The binder covers a patch of quinone reductase from Rhodobacterales formed mainly by the helix near the target's C-terminus, where charged side chains lie among alanines and leucines. Neighbouring loops and the N-terminus complete the surface.

Target sequence: MAKMTLAALSGSLRAGSMSTQMRDTLPELAPDGMQVDCVDIHDVPLFNEDLRVEGVSPPAVARICNALAQADGIVICSPEHNRSVPGVLKMVTDWASTEKGAPLKGKPMVVLTQSSGARGGNLAHYAWRQILSVIGADVVVGPDVSIGLMQDKLQDGRVVDDRARDQIARQLDLLAARIELRRR

The binder is a nanobody (VHH) of 121 residues, starting from this sequence: EVQLVESGGGLVQAGGSLRLSCAASGRTDEIAIMGWFRQAPGKERTFVARIGWIMGMTYYADSVKGRFTISRDNAKNTVYLQMNSLKPEDTAIYYCAAETASPGGDNIDYWGQGTQVTVSS

Backbone model:
Amino acid sequence: MAKMTLAALSGSLRAGSMSTQMRDTLPELAPDGMQVDCVDIHDVPLFNEDLRVEGVSPPAVARICNALAQADGIVICSPEHNRSVPGVLKMVTDWASTEKGAPLKGKPMVVLTQSSGARGGNLAHYAWRQILSVIGADVVVGPDVSIGLMQDKLQDGRVVDDRARDQIARQLDLLAARIELRRR
Amino acid sequence: EVQLVESGGGLVQAGGSLRLSCAASGRTDEIAIMGWFRQAPGKERTFVARIGWIMGMTYYADSVKGRFTISRDNAKNTVYLQMNSLKPEDTAIYYCAAETASPGGDNIDYWGQGTQVTVSS
Repeated sequence: MAKMTLAALSGSLRAGSMSTQMRDTLPELAPDGMQVDCVDIHDVPLFNEDLRVEGVSPPAVARICNALAQADGIVICSPEHNRSVPGVLKMVTDWASTEKGAPLKGKPMVVLTQSSGARGGNLAHYAWRQILSVIGADVVVGPDVSIGLMQDKLQDGRVVDDRARDQIARQLDLLAARIELRRR
Repeated sequence: EVQLVESGGGLVQAGGSLRLSCAASGRTDEIAIMGWFRQAPGKERTFVARIGWIMGMTYYADSVKGRFTISRDNAKNTVYLQMNSLKPEDTAIYYCAAETASPGGDNIDYWGQGTQVTVSS
């Protein structure tokens, strides 16, 4: 049986956000052998390379980027803020792109977006693909998961809608295949 | 560039069983998901079952849960659908499908030609 560790990020800092509820659903959708580490990013500072002193990154950056580096794959659960990516998650990727060890370069990743409107954050989704392309991440290509009307698909802090759960689970299966291919 | 060949269809009495097979060839190293769909006369193709190729997790349509079992043989690049307690409503053309997770390329759905399953009352 294959064993894998995923790092999962939410692009919203507020407790109980829809993106955080989507992220928090990932462990129960993951098959046996796939461990999902939900990585807290709320303490990441604004990107500023002056905060690296003698090559030492801020503690939050070091913690987050170490989790990203250790993971076999990464899941981004992102809202859409003003037709684009959320600022906090942009700061994480900005820091990671300049960190020693390049934790996102070549890393298998999936992008999941959601919104309260019908379009499911599809513009944030496209923006993530642009950002991650220049970073050199190995984003799984295929049907975009951009879940609209997300407020109707949640209960008790989890995604309960069967179709939304199926869309997310398919992405985890695609990610597992990409991780395995890279191990060859 | 993945080719899928189904076998095992046929005529069976209600309450009976059939086992469908789907052998994959070509660029099978990129297969992420394999599964079965079916198309009843005059209706749209509908999902039956799928299996995550790497981790082996299975998923079923409600209409077949408890009666059908999807499984795989990685050494033969083959998926199976064991169909038990068959009903006339299961009569359809059954299609094998595969999805790949290609690096930087298109995720392409591949389909077999289909195999007829007919369940007589």

Residues are numbered sequentially along each chain, without an antibody numbering scheme. All structures and effects on binding here are computed, judged from a predicted interface rather than measured.

At the start, the binder's CDR1 loop lays I33 against target R170, D173 and L174. CDR2 pairs R50 with target D166, and CDR3 pairs E99 with target R170. Each candidate is made from the best design so far and compared with it.

## Candidate 1: M55T

With M55T in CDR2, predicted binding is stronger. The methionine lies against target A2, M4, P31, G33 and M34. Threonine keeps P31, meets target M1 and hydrogen bonds to target D173. A short side chain with a hydroxyl probably suits this spot beside a carboxylate. M55T is carried forward.

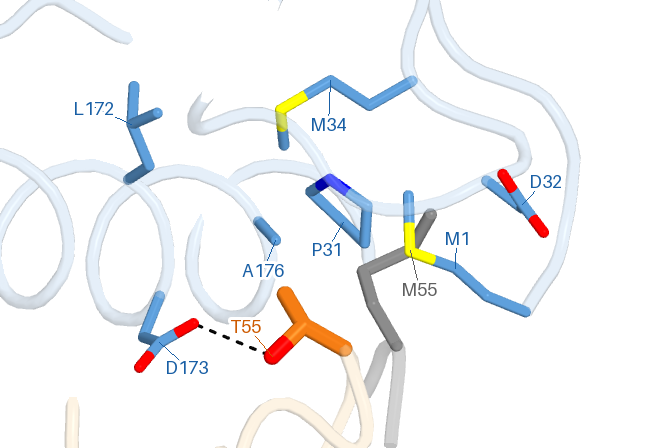
M55T, with the old side chain in gray, the new one in orange and target residues, including M1, P31 and D173, in blue. Here and below, any dashes link polar atoms that lie close in one sampled model; the discussion ignores those that don't recur across predictions.

## Candidate 2: N107V

N107V in CDR3 leaves predicted binding about the same. The asparagine has no lasting contact, whereas valine rests on target G142 and L174 and forms a hydrogen bond between its backbone and that of target V141. Binder E99 meanwhile loses touch with L174, which may offset the gain. The substitution is not adopted here.

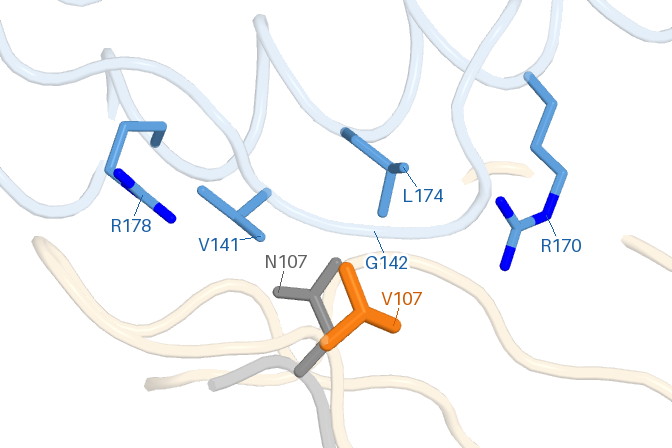
N107V beside target V141, G142 and L174.

## Candidate 3: M57I/P103Y

Combining M57I in CDR2 with P103Y in CDR3 gives a design predicted to bind worse. Isoleucine keeps the methionine's contact with target P31 and adds A169. The proline grazes target R178, while tyrosine finds no steady partner.

Elsewhere, binder Y59 trades its packing on target A169 for D166, binder T55 loses target M1, and binder D106 gains target P143. Either substitution could be responsible for the decline, and both are dropped.

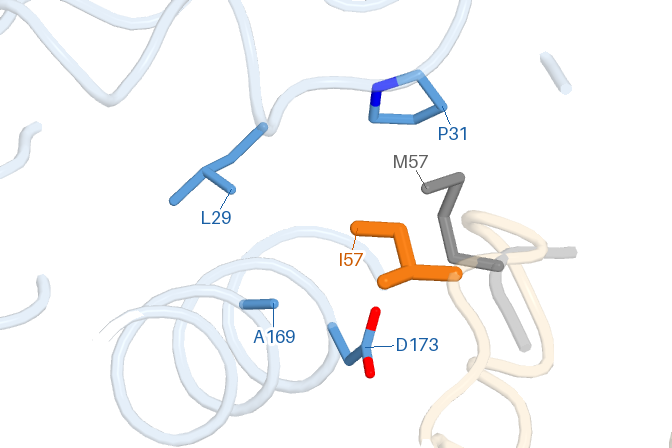
M57I near target L29, P31, A169 and D173.

## Candidate 4: I54V

I54V in CDR2 makes little difference to predicted binding. Valine sits against target A176, A177 and E180 as isoleucine does, and also touches target M1. Both are branched and hydrophobic, so the extra carbon of isoleucine seems dispensable. I54 stays.

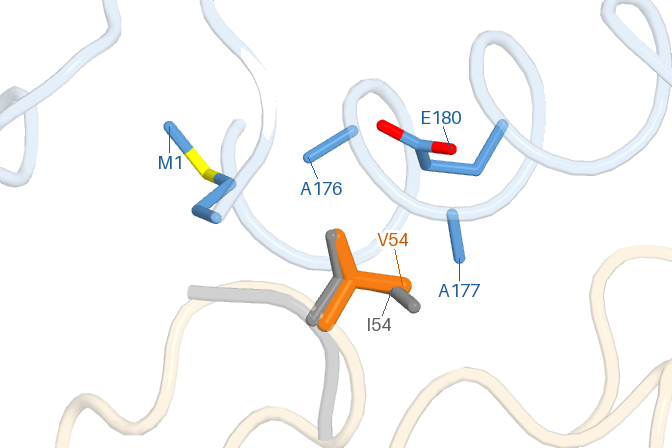
I54V with target M1, A176, A177 and E180.

## Candidate 5: I54P

I54P, at the same position, makes predicted binding far weaker. Where isoleucine lies along the target helix, the proline variant cannot be placed reliably, so there are no new contacts to read. Proline restricts the backbone and removes its amide hydrogen. Since valine is tolerated, a distorted CDR2 is a likelier cause than a smaller side chain. I54 is retained.

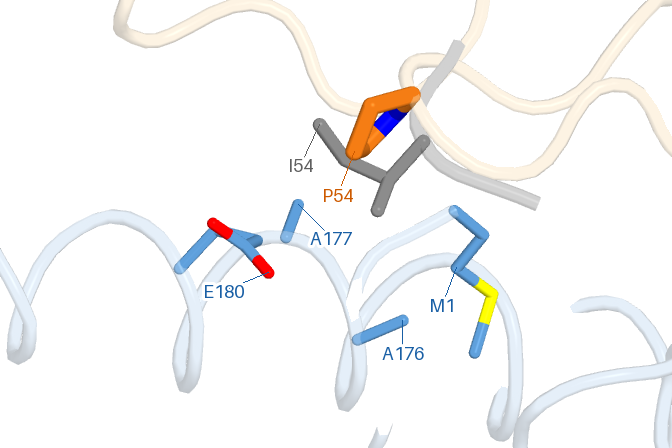
I54P laid onto the earlier design's pose, near target A176, A177 and E180.

## Candidate 6: D29E

Predicted binding holds level with D29E in CDR1. The aspartate makes a backbone hydrogen bond and a salt bridge with target R184. Glutamate keeps the hydrogen bond but rests against the arginine without the salt bridge, suggesting that this charge pair is replaceable. The binder keeps D29.

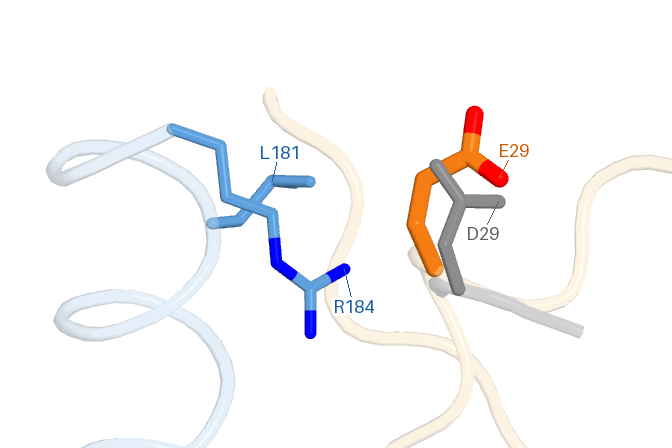
D29E next to target L181 and R184.

## Candidate 7: T55V/P103S

The pair T55V/P103S, in CDR2 and CDR3, is predicted to bind worse. Valine resembles threonine in shape but lacks the hydroxyl. It leaves target M1 and P31 and lies against L172 and D173, with a backbone hydrogen bond to the latter. Serine brushes target V141 where proline brushes R178.

The whole pose shifts. Binder W53 and I54 gain backbone hydrogen bonds to target D173 and binder M57 reaches target R165, but I54 loses target A177 and E180, and binder I33 loses D173. The missing hydroxyl is a plausible cause, though it cannot be separated from P103S. Neither is kept.

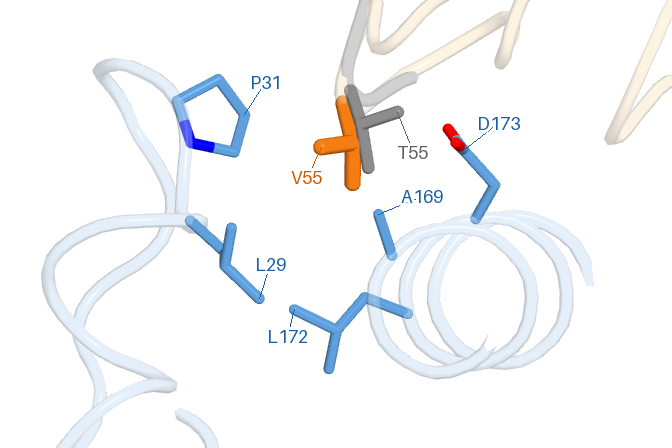
T55V with the old binder laid onto the new pose, near target P31, L172 and D173.

## Candidate 8: E30N

E30N in CDR1 is predicted to bind about as well as the best design so far. The glutamate only skims target L181, and the neutral asparagine settles against it more fully. That contact apparently adds little, and E30 stays.

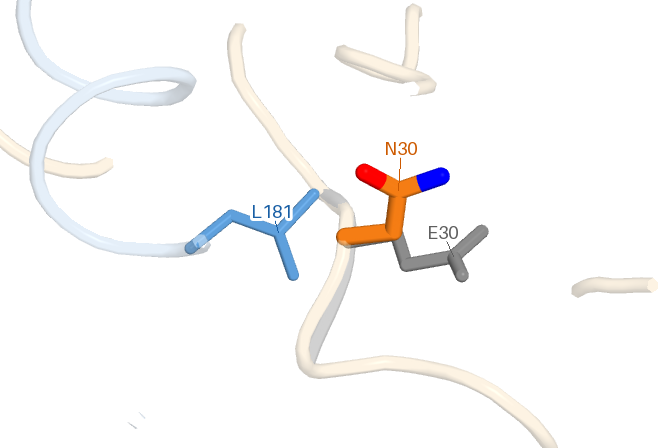
E30N beside target L181.

## Candidate 9: G52F

G52F in CDR2 is predicted to bind far worse. The glycine sits just within reach of target D173, and with phenylalanine no dependable pose emerges. Glycine needs almost no room and allows unusual backbone angles, so an aromatic ring may collide with the helix or reshape the loop. G52 is retained.

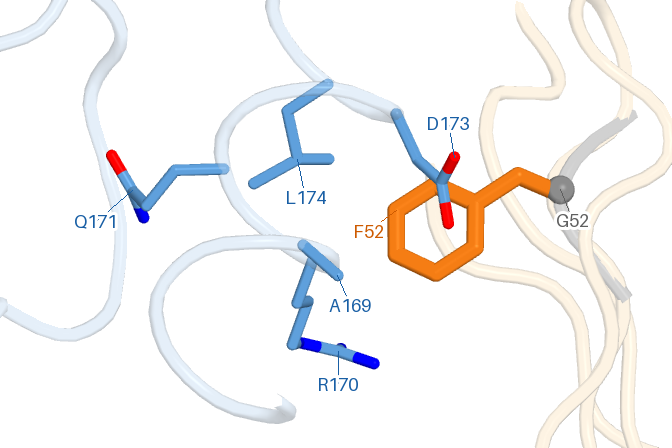
G52F laid onto the earlier design's pose, near target A169, R170, D173 and L174.

## Candidate 10: Y59N

After Y59N in CDR2, predicted binding is essentially unchanged. Tyrosine covers target A169 and hydrogen bonds to D173. The shorter asparagine instead contacts target D166 and hydrogen bonds to it. One acidic partner seems to stand in for another, and the design keeps Y59.

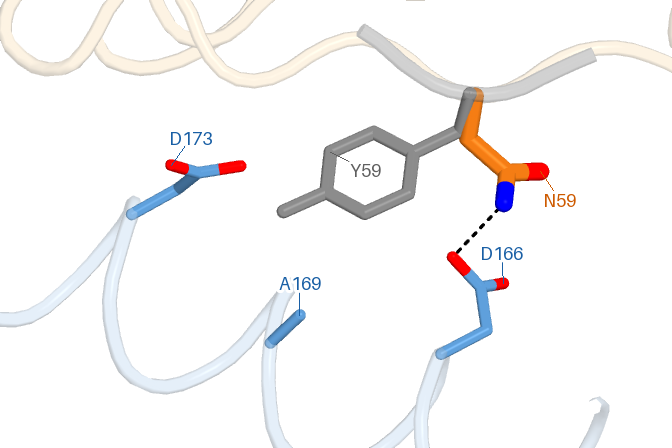
Y59N with target D166, A169 and D173.

## Candidate 11: A101Y/P103L

With A101Y/P103L, both in CDR3, predicted binding is much weaker. Beforehand, the alanine rests on target A177 and the proline lightly meets target R178. Afterwards, the binder's placement is too uncertain to assign contacts. Tyrosine may fit poorly against the helix, or losing proline may loosen the loop, but the pair cannot tell us which. Both are discarded.

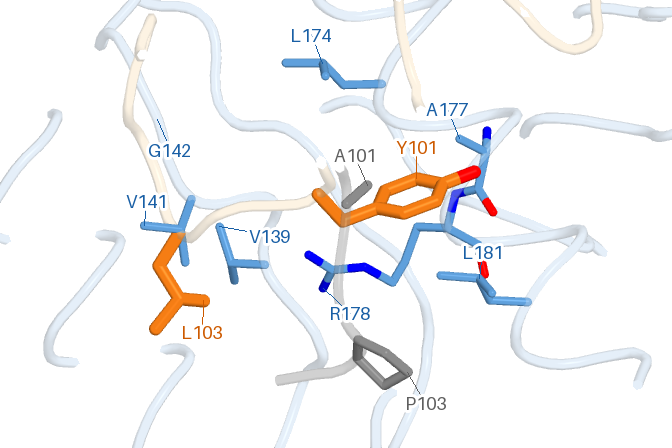
A101Y/P103L laid onto the earlier design's pose, near target V141, A177, R178 and L181.

## Candidate 12: E99D

E99D shortens a CDR3 side chain by one carbon, and the design is predicted to bind far worse. Aspartate preserves the salt bridge with target R170 but loses the glutamate's contact with target L174. That contact also disappears in candidate 2 at no net cost, so the contacts do not fully explain so large a drop. Perhaps the shorter reach strains the charge pair. E99 stays.

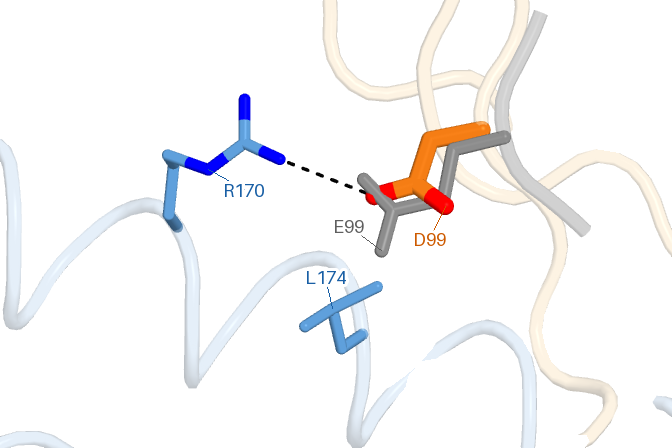
E99D beside target R170 and L174.

## Candidate 13: A101L/N107V

The CDR3 pair A101L/N107V is predicted to bind better. Alanine reaches only target A177, while leucine spreads across L174, A177, R178 and L181. Position 107 has no steady contact before or after in this comparison.

Because N107V alone changes little in candidate 2, leucine is the likely contributor, though the two may cooperate. Its branched side chain plausibly suits the nonpolar surface formed by the target's leucines, alanine and arginine stem. Both substitutions are carried forward.

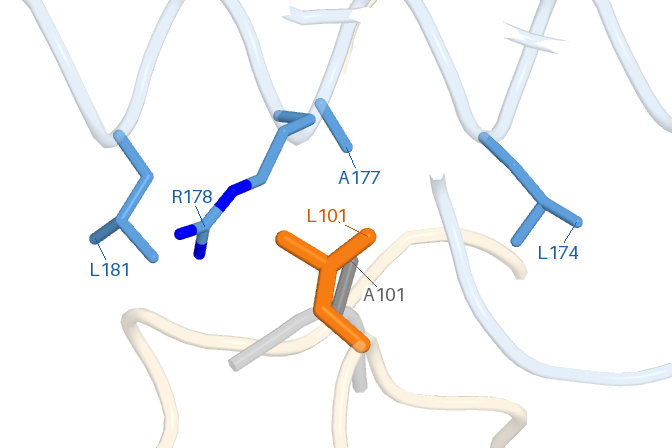
A101L with target L174, A177, R178 and L181.

## Candidate 14: I54V/M57R

I54V/M57R in CDR2 brings no clear change in predicted binding. Valine keeps the isoleucine's partners. Arginine gives up the methionine's contact with target P31, lies against A169 and D173, forms a salt bridge with D173 and hydrogen bonds to the backbone of target L29. Binder I33 loses its contact with D173. That loss, or the cost of taking a charge out of water, may cancel the gains. Neither substitution is adopted.

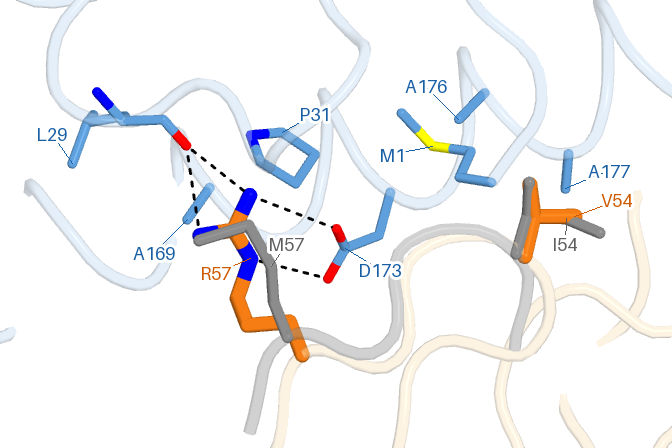
I54V/M57R among target L29, P31, A169, D173, A176 and A177.

## Candidate 15: D106R

D106R reverses a charge in CDR3, and predicted binding is stronger. The aspartate has no stable partner and the arginine only grazes target V141, so direct contact explains little. The gains appear elsewhere: binder S102 and P103 make backbone hydrogen bonds to target R178, and binder R50 hydrogen bonds to the backbone of target D166. The substitution may act indirectly, by changing how the loop settles. D106R is carried forward.

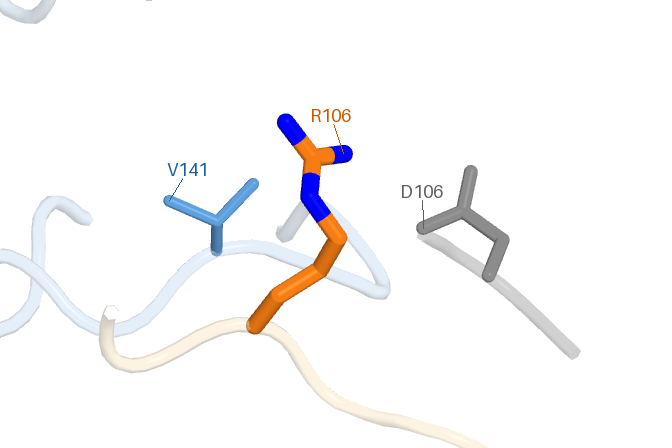
D106R with the old binder laid onto the new pose, near target V141.

## Candidate 16: E30I

With E30I in CDR1, predicted binding stays much as it is. Isoleucine, like glutamate, scarcely reaches target L181. Acidic, neutral polar and hydrophobic residues all fare similarly here, which suggests a peripheral position. E30 remains.

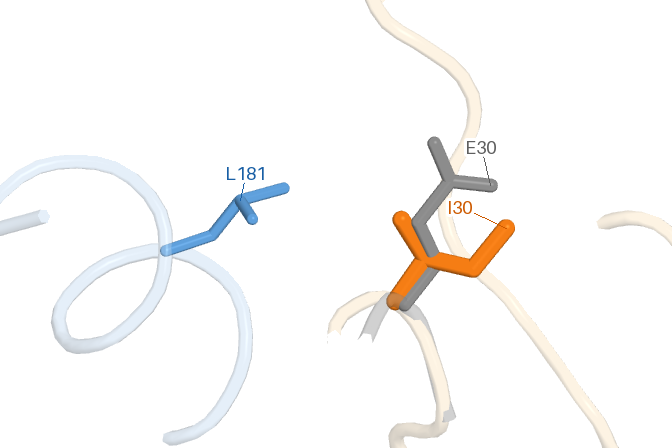
E30I beside target L181.

## Candidate 17: D29L/S102L

D29L in CDR1 together with S102L in CDR3 makes predicted binding far weaker. The aspartate holds target R184 through a salt bridge and a backbone hydrogen bond, and the serine has a backbone hydrogen bond to target R178. The double variant yields no trustworthy pose. Leucine may disturb either polar site, but neither substitution is tested alone, and both are dropped.

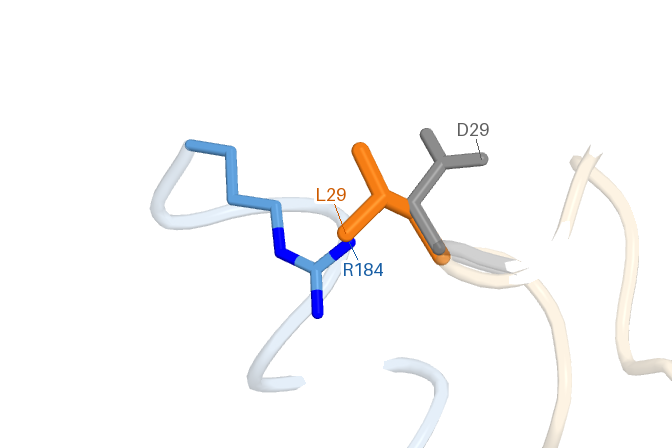
D29L laid onto the earlier design's pose, near target R184.

## The resulting design and what the target wants

The best design overall is candidate 15, which carries M55T/A101L/D106R/N107V. It is predicted to bind far better than the starting nanobody, and its interface is modelled with confidence.

Final sequence: EVQLVESGGGLVQAGGSLRLSCAASGRTDEIAIMGWFRQAPGKERTFVARIGWITGMTYYADSVKGRFTISRDNAKNTVYLQMNSLKPEDTAIYYCAAETLSPGGRVIDYWGQGTQVTVSS

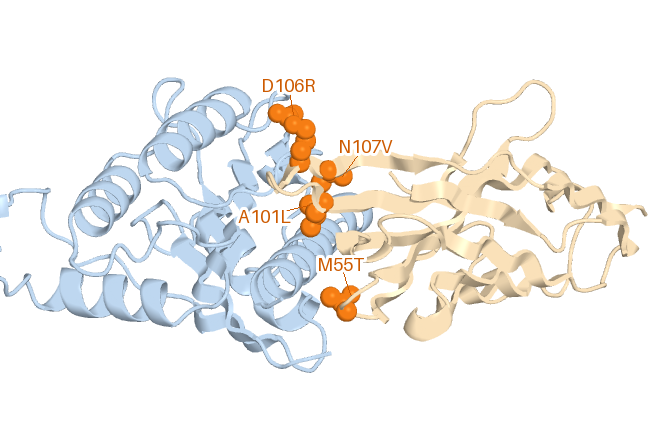
The whole final complex, with the target in pale blue, the binder in pale orange and side chains that differ from the start as orange spheres.

The predictions favor a binder that matches both the polar and the nonpolar stretches of the target helix. On the polar stretch, binder R50 pairs with target D166, and binder E99 with target R170, where glutamate is strongly preferred to aspartate. Target D173 takes hydrogen bonds from binder Y59 and T55, and the small hydroxyl-bearing residue at 55 is favored over methionine.

Aliphatic side chains suit the nonpolar stretch: binder I33 against target L174, isoleucine or valine at binder 54 against target A176 and A177, and leucine at binder 101 against target A177, R178 and L181. The CDR3 backbone contributes too. In the final model, which has arginine at 106, binder S102 and P103 hydrogen bond to target R178, and binder G105 and V107 to the backbone of target V141.

The predictions leave room for variation at binder 30 and tolerate D29E, Y59N and I54V/M57R without gain. They argue against proline at 54, phenylalanine at 52, a shortened acid at 99 and the pair D29L/S102L. Every candidate that replaces binder P103 is also predicted to bind worse, so keeping it is prudent, although it is never changed alone.